Mutating a nanobody against the chaperone NapD

The target is NapD from Desulfobulbaceae, a member of the chaperone family that assists maturation of periplasmic nitrate reductase. The sequence used may cover only one domain.

Target sequence: MLVASGYVEVNEESELEQVKATLEADNIEVTEAQGVKIVFLIERDRAGEVKAALDGLKDIPGVRTVYLAYYSLECSDQEKDELLA

The binder is a nanobody (VHH) of 121 residues, with three binding loops, CDR1 to CDR3.

Starting sequence: EVQLVESGGGTVQPGGSLRLSCEVSGTGFISLFAGWDRQAPGKQRELVATILINGRTRYADSVKGRFAISRDKDKNTVYLEMNNLKPEDTAVYYCDVITINLEAGYSPHSWGQGTQVTVSS

A model of the two together, with the target as the first chain:
């Protein structure tokens, strides 16, 4: 299982709840929110799924900037071999 | 700035138990990742256990079922419960955290000084 975490910056605080709801509808966990920043956590089984979720963050209405703070390959030896293939 | 204080190491007989603690101090940070690495003499550092911001945990195969990682958010402390210890668990154990400071950006890996665990008969 692969993990990506960071925050999105919304255009205005008034958009925060709508963007949060959109993230959650896309199975992206919102773990914290402060001001115009929403901390997200993406967990997926495959790197392509993580990448697709990350790439889609910029397309959410109200999102100005996406900042990725953590990307983990913490996985079994089998999962690690699949990523390196 | 975030600082780490590790404790709880020591010497124990095979089959024994120890509890490691890693106190994370600082203000205005959110911990995305916390975990424990270890390094035995002459060996490469290896990841032992991790806990994510949502509480999900992962373990190295060599410790699965024997070690348990947990977190107390109120005290900003990460614990590693080590049970049924074996001589091959002998190593220096390091706390590892990744944080976000929402005002200043992120501060990726922070490492402690390490705490020695010795399992000997």
């Amino acid at each position: 299982m692969l993990v990506a975490s960071g925050y999105v910056e919304v255009n205005e605080e008034s958009e925060l709840e709508q963007v949060k709801a959109t993230l959650e509808a896309d199975n992206i966990e919102v773990t914290e929110a402060q001001g115009v920043k929403i901390v997200f956590l993406i967990e997926r089984d495959r790197a392509g799924e993580v990448k697709a979720a990350l790439d889609g963050l910029k397309d959410i209405p109200g999102v100005r900037t996406v900042y990725l703070a953590y990307y983990s390959l913490e996985c079994s030896d089998q999962e690690k071999d699949e990523l390196l293939a | 700035e975030v600082q780490l204080v590790e404790s709880g190491g020591g010497t124990v007989q095979p089959g024994g138990s120890l509890r490691l603690s890693c106190e994370v101090s600082g203000t205005g940070f959110i911990s995305l990742f916390a975990g424990w690495d270890r390094q035995a003499p002459g060996k490469q550092r290896e990841l032992v256990a991790t806990i994510l911001i949502n509480g999900r945990t992962r373990y190295a195969d060599s410790v699965k079922g024997r070690f348990a990682i947990s977190r107390d958010k109120d005290k900003n402390t990460v614990y590693l419960e080590m049970n049924n210890l074996k001589p091959e668990d002998t190593a220096v154990y390091y706390c590892d955290v990744i944080t976000i400071n929402l005002e200043a950006g992120y501060s990726p890996h922070s490492w402690g000084q390490g705490t020695q665990v010795t399992v000997s008969s």

The site lies almost entirely on the target's strands, where hydrophobic residues (V3, V39, L41, A69) and tyrosines (Y7, Y67, Y70) mix with polar and charged ones, including E29, E32, K37 and E43. Numbering is sequential along each chain and follows no antibody scheme.

All structures and binding effects here are computed, and none is measured. Each round mutates the parent, the best design so far, and is compared with it. The first parent is the starting nanobody, which has no reliably predicted position on the target.

Round 1 combines L32D in CDR1 with I98F in CDR3, and ranks worse. One mutation turns a hydrophobic side chain into an acid and the other adds an aromatic ring. Neither design docks convincingly, so contacts cannot explain the loss.

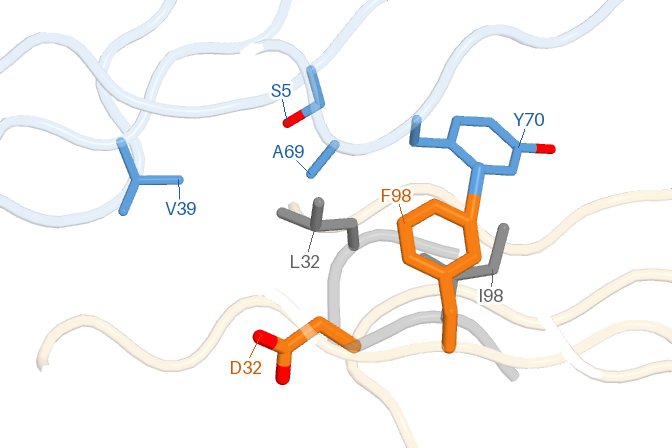
L32D and I98F near target S5, V39, A69 and Y70, with old side chains gray, new ones orange and target residues blue. Only one of the repeated predictions is pictured each time, with dashes for its possible hydrogen bonds; a bond that most other predictions lack is treated as absent in the text.

Round 2 tries R56Y in CDR2 with I98N in CDR3, and the pair ranks worse. The binder gives up a positive charge and makes a hydrophobic position polar. Its placement remains uncertain, and the starting sequence stays the parent.

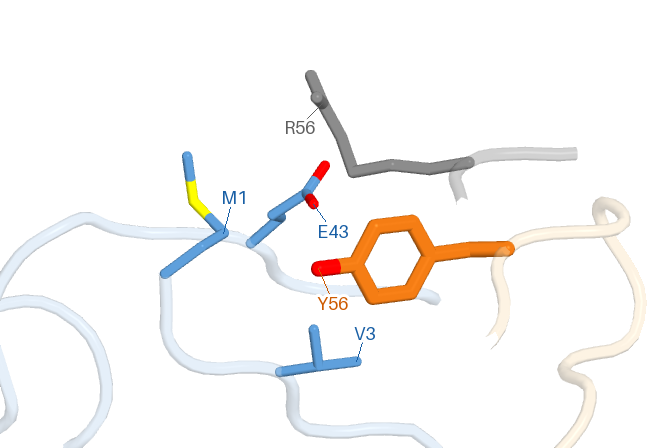
R56Y with target M1, V3 and E43.

N54A, in CDR2, ranks worse in round 3. Alanine lacks the amide that lets asparagine form side-chain hydrogen bonds. That may matter, but there is no dependable model of either complex to show it.

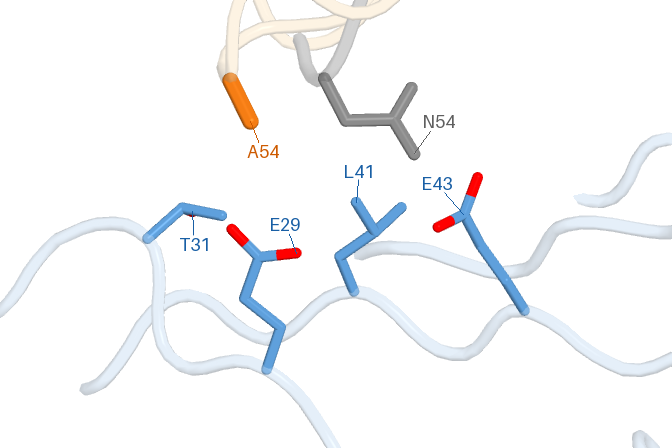
N54A with target E29, T31, L41 and E43.

In round 4, R58Y in CDR2 ranks about the same as the parent. The variant does have interpretable contacts: the tyrosine rests against target M1 and E74 and hydrogen bonds to target E43. They bring no clear gain, and the mutation is not kept.

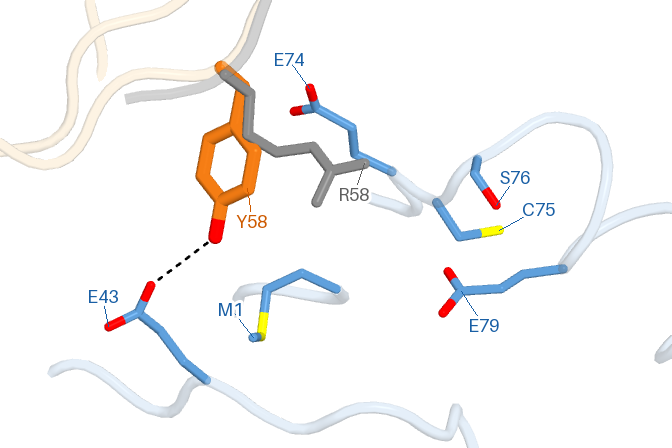
R58Y with target M1, E43, E74 and nearby residues.

Round 5 makes Y106E in CDR3, and the ranking is essentially unchanged. The glutamate has no consistent partner on the target, which may be why replacing a ring with a charge matters so little. The parent stays.

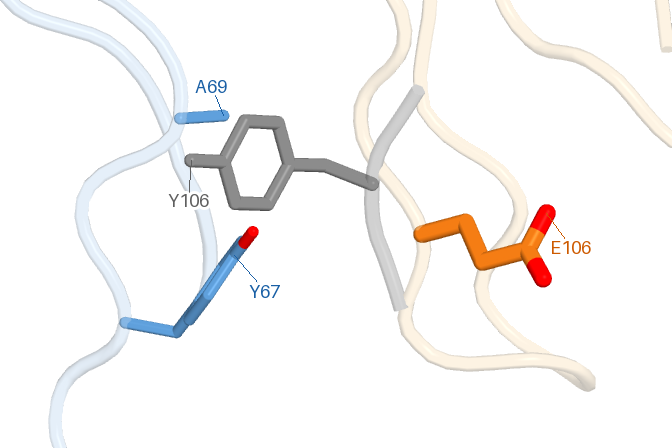
Y106E with target Y67 and A69.

Round 6 pairs F33V in CDR1 with R58Y, and ranks better. Where the parent had no settled placement, binder V33 now lies against target Y70, while Y58 touches target M1 and V3 and hydrogen bonds to target E43. Since R58Y alone was neutral, F33V appears to make the difference, at least with Y58 present. A compact side chain may fit more easily beside the target's ring. Both mutations enter the parent.

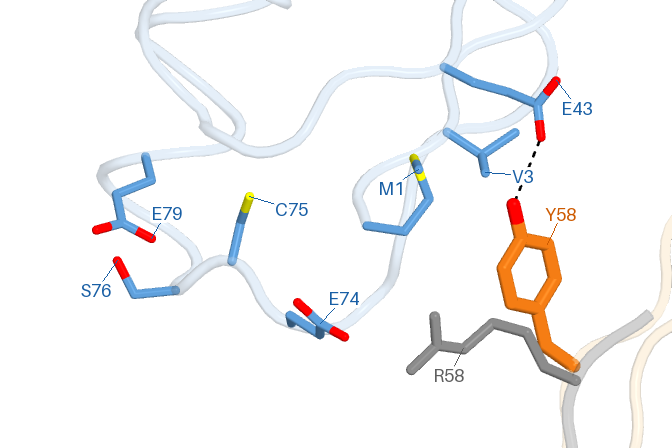
R58Y with target M1, V3, E43 and nearby residues.

Round 7, L52M with Y58F in CDR2, ranks worse. In the parent, L52 sits against target V3, L41 and E43, and Y58 hydrogen bonds to that same glutamate. Methionine is more flexible than leucine, and phenylalanine has no hydroxyl to make the bond. Either could be why the variant's placement becomes uncertain.

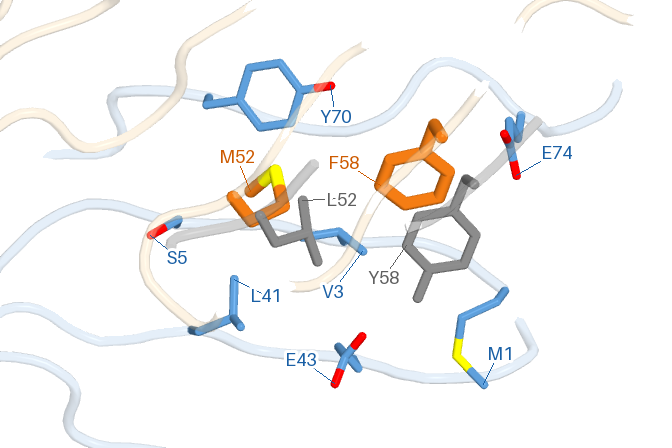
L52M and Y58F with target M1, V3, L41, E43 and nearby residues.

L52G alone ranks far worse in round 8, and the model no longer places the binder reliably. Glycine removes the whole side chain that covered target V3 and L41, and can also loosen the backbone. This suggests that the leucine is a hydrophobic anchor for CDR2.

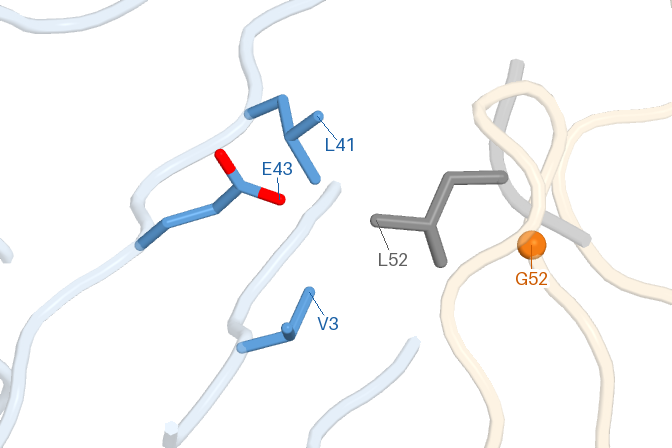
L52G with target V3, L41 and E43.

Round 9 introduces I98A and I100L in CDR3, and the design ranks better. Binder I98 touched target A69 and Y70, and the smaller alanine retains Y70. At position 100, the contact moves from target V39 to the rings of target Y7 and Y67. Less bulk at one position and different branching at the other may seat the loop more comfortably, though their effects cannot be separated. Both are carried forward.

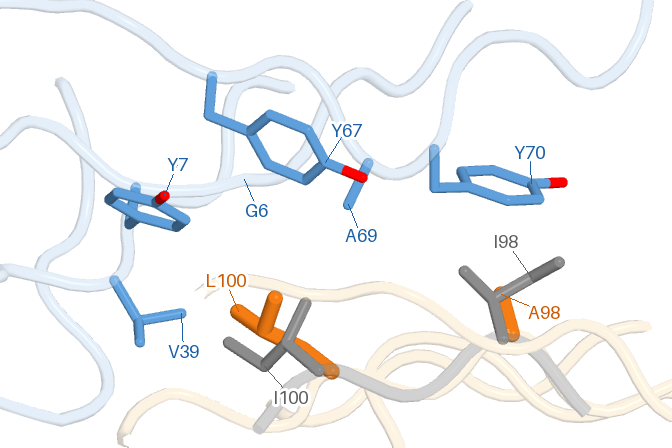
I98A and I100L with target Y7, V39, Y67, A69 and Y70.

In round 10, I30G in CDR1 ranks far worse. The isoleucine lay against target E32, whose carbon stem can support a nonpolar contact despite its charged tip. With glycine, no clear binding arrangement emerges. Lost packing and a floppier loop are both plausible causes.

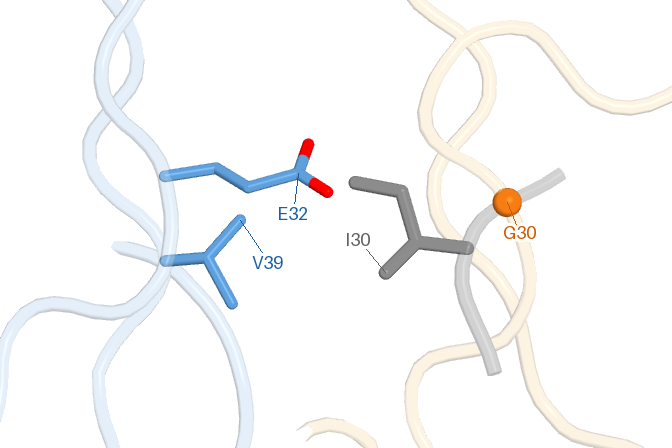
I30G with target E32 and V39.

Round 11 joins L52E in CDR2 to S107Q in CDR3, and ranks far worse. The binder shifts on the target. E52 leaves the leucine's patch of target V3, L41 and E43 and hydrogen bonds to target Y70 and S72, while Q107 loses the serine's contact with target Y67. Binder I30, L32 and I53 find new partners, and N54 loses its hydrogen bond to target E29. An acid is probably a poor match for a hydrophobic patch bordered by glutamate, although S107Q may share the cost.

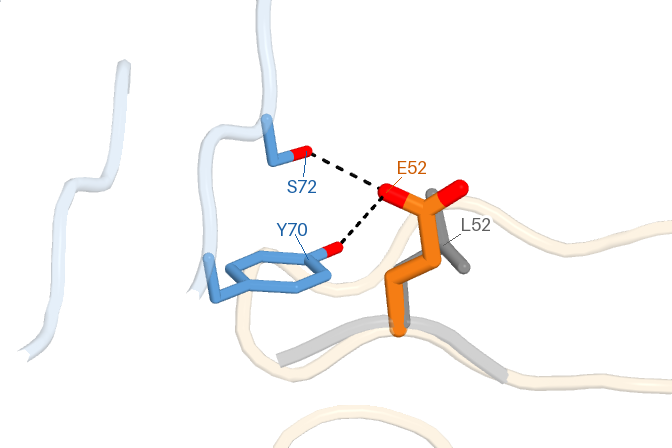
L52E with target Y70 and S72, the parent laid onto the variant's pose.

The CDR3 pair A98E and S107I ranks far worse in round 12, and docking becomes unreliable. Binder A98 had touched target Y70, and S107 target Y67. Both replacements are larger, one adding charge and the other removing a hydroxyl, so crowding along these tyrosines is a possible explanation.

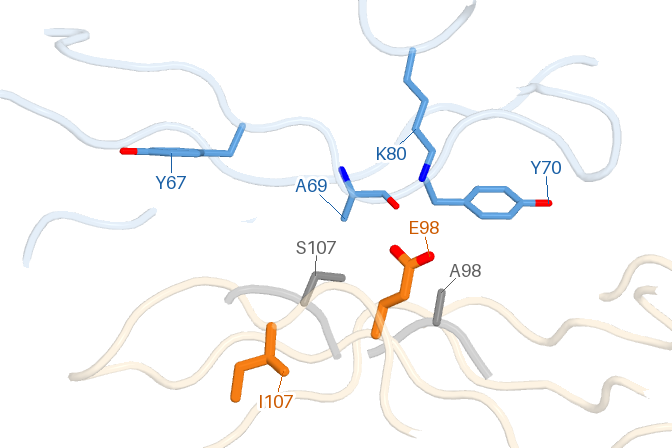
A98E and S107I with target Y67, A69, Y70 and K80.

Round 13 tests S31H in CDR1 with H109R in CDR3, and ranks better. Position 31 has no lasting target contact before or after. H109 had none either, but the longer arginine reaches target Y70, and binder S107 gains a contact with target A69. Arginine often lies well against aromatic rings, making H109R the likelier contributor, though it is not tested alone. The parent takes both mutations.

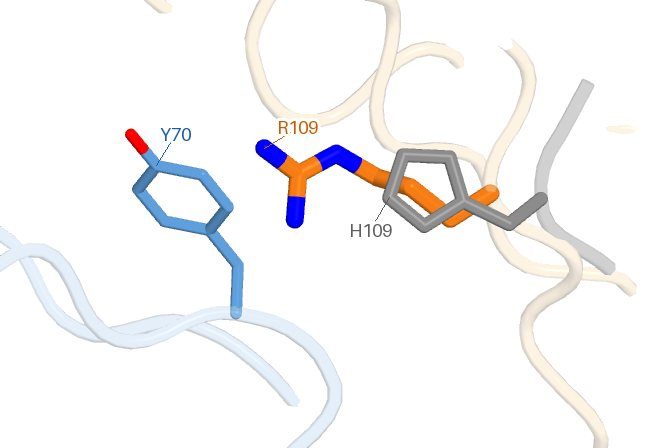
H109R with target Y70.

With R56Q in CDR2 and A104G in CDR3, round 14 ranks far worse and yields no trustworthy placement. Binder R56 formed a salt bridge with target E43, which neutral glutamine cannot reproduce. A104 only grazed target K37. The lost charge pair is the more obvious suspect, but glycine could also unsettle CDR3.

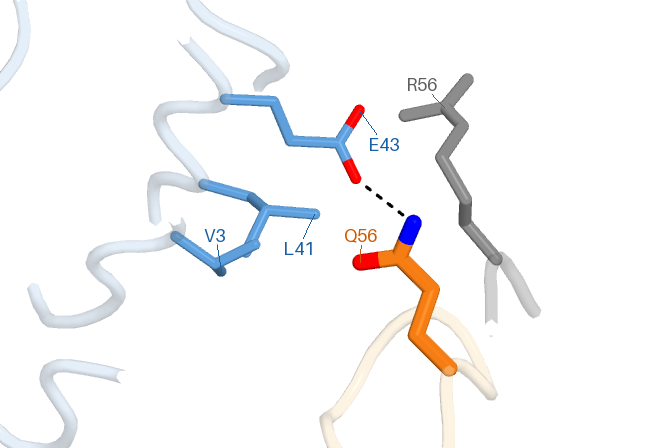
R56Q with target V3, L41 and E43.

Round 15 makes L52I in CDR2 and L102Y in CDR3; the result ranks far worse, with the binding arrangement again unresolved. Binder L102 nestled among target Y7, Q34, K37 and V39, with a backbone hydrogen bond to K37. Tyrosine may be too large there, and isoleucine's earlier branch may fit target V3 and L41 less well than leucine. The pair does not reveal which matters more.

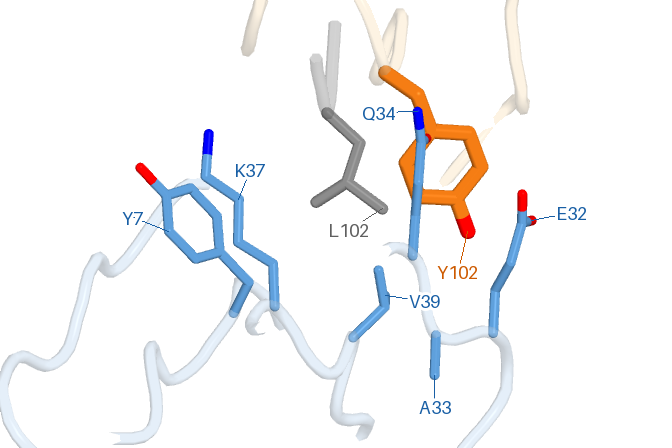
L102Y with target Y7, Q34, K37, V39 and nearby residues, the variant laid onto the parent's pose.

V33F restores the original CDR1 residue in round 16, and ranks far worse. Phenylalanine touches target Y70 as valine did, but the binder moves. Binder L32 and Y106 pick up target A69, while L52 loses its contact with target E43, N54 its hydrogen bond to E43, and A98 its contact with target Y70. In agreement with round 6, the larger ring seems to displace the binder from its preferred seat.

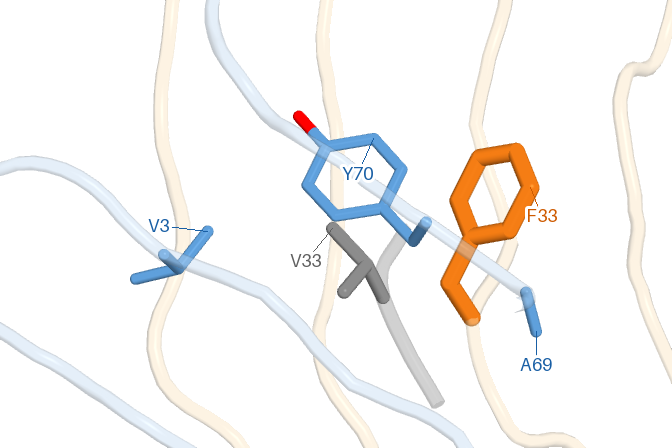
V33F with target V3, A69 and Y70.

Round 17 changes only L32H in CDR1, and ranks far worse. The leucine touched target S5, whereas histidine hydrogen bonds to target T31 and meets target V39. Binder D37 and L100 gain contacts, and R109 gains a hydrogen bond to the backbone of target Y71. However, binder N54 loses target L41, S107 loses target Y67, and E103 loses its backbone hydrogen bond to target K37. The new interactions apparently fail to repay the disturbance across both CDR2 and CDR3.

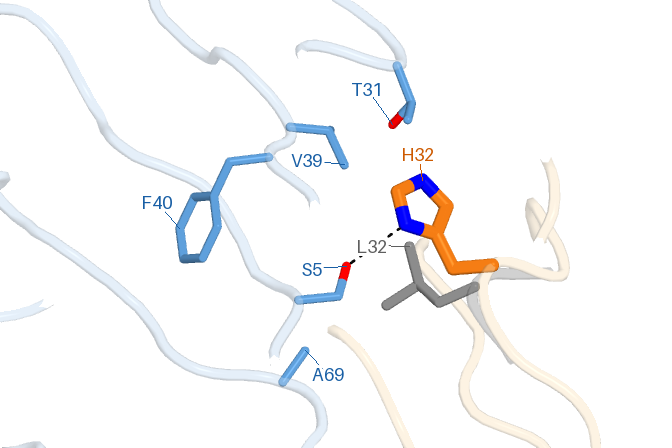
L32H with target S5, T31, V39, F40 and A69.

In round 18, Y58N in CDR2 and L100H in CDR3 together rank far worse, leaving the binder without a credible position. Asparagine is probably too short to match the tyrosine's contact with target M1 and hydrogen bond to target E43. Histidine brings a polar ring where leucine lay against target Y7 and Y67. Either or both could account for the drop.

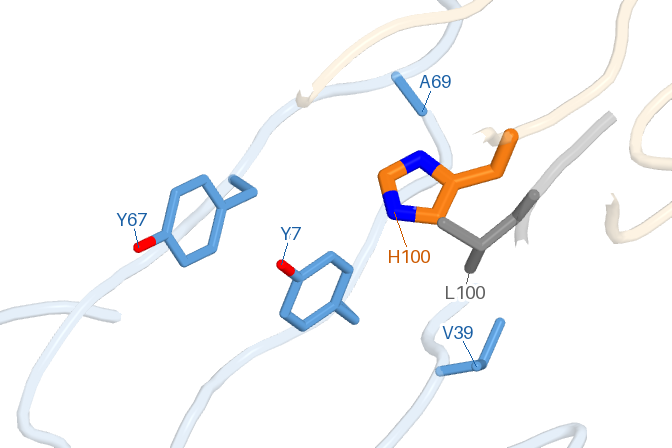
L100H with target Y7, V39, Y67 and A69.

Round 19 makes P108L in CDR3, which ranks better and is kept. Neither residue holds a steady contact with the target, so the contacts do not explain the gain. Removing proline's backbone constraint might help the neighboring S107 and R109 settle, but that is conjecture.

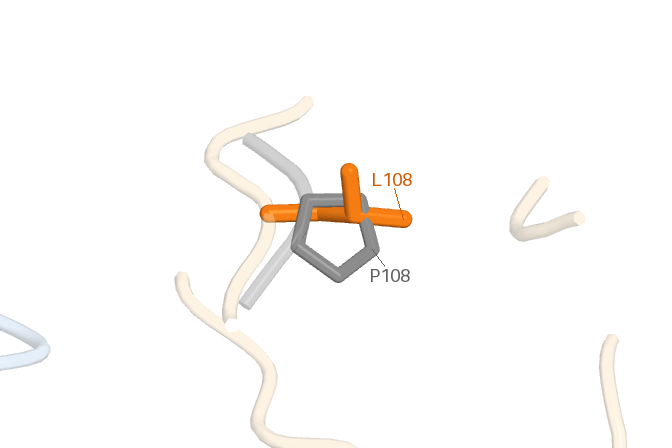
P108L, with no target residue close enough to be drawn.

The round 19 design is the overall best. It carries S31H, F33V, R58Y, I98A, I100L, P108L and H109R, and ranks far better than the start. Its predicted interface is moderately confident, and whether it binds in reality is unknown.

Final sequence: EVQLVESGGGTVQPGGSLRLSCEVSGTGFIHLVAGWDRQAPGKQRELVATILINGRTYYADSVKGRFAISRDKDKNTVYLEMNNLKPEDTAVYYCDVATLNLEAGYSLRSWGQGTQVTVSS

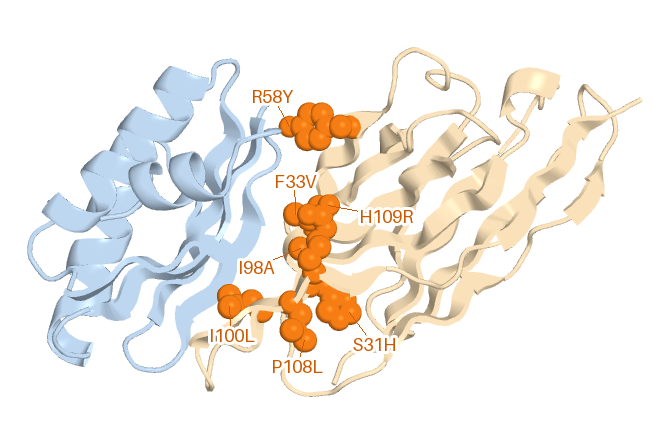
The final complex, with the target pale blue, the binder pale orange and side chains that differ from the start as orange spheres.

Around target E43, the predictions favor a CDR2 that combines a hydrophobic anchor with polar partners. Binder L52 covers target V3 and L41, R56 supplies a salt bridge to E43, and N54 and Y58 hydrogen bond to it. N54 also bonds to target E29, and Y58 reaches target M1. Nearby, binder I53 lies against target T31 and I30 against target E32.

Beside target Y70, the predictions favor small nonpolar side chains, V33 and A98. Along target Y7, they favor leucines at binder positions 100 and 102, the latter also meeting target Q34, K37 and V39. CDR3 is further held by backbone hydrogen bonds, from binder L102 and E103 to target K37, G105 to target Y7 and S107 to target Y67. The small, polar S107 also makes another hydrogen bond to Y67 and touches target A69. R109 and L108 belong to the favored design, but neither is among its final contacts.

The clearest things to avoid, each tested alone, are glycine at binder positions 30 or 52, phenylalanine at 33, histidine at 32 and alanine at 54. Paired mutations argue more tentatively against losing the charge at 56 or the tyrosine at 58, placing an acid at 52, making 100 polar, or enlarging 98, 102 or 107. Overall, the predictions favor closely fitted aliphatic side chains on the target's strands and complementary partners for its E43, and a new hydrogen bond is no advantage when that arrangement is disturbed.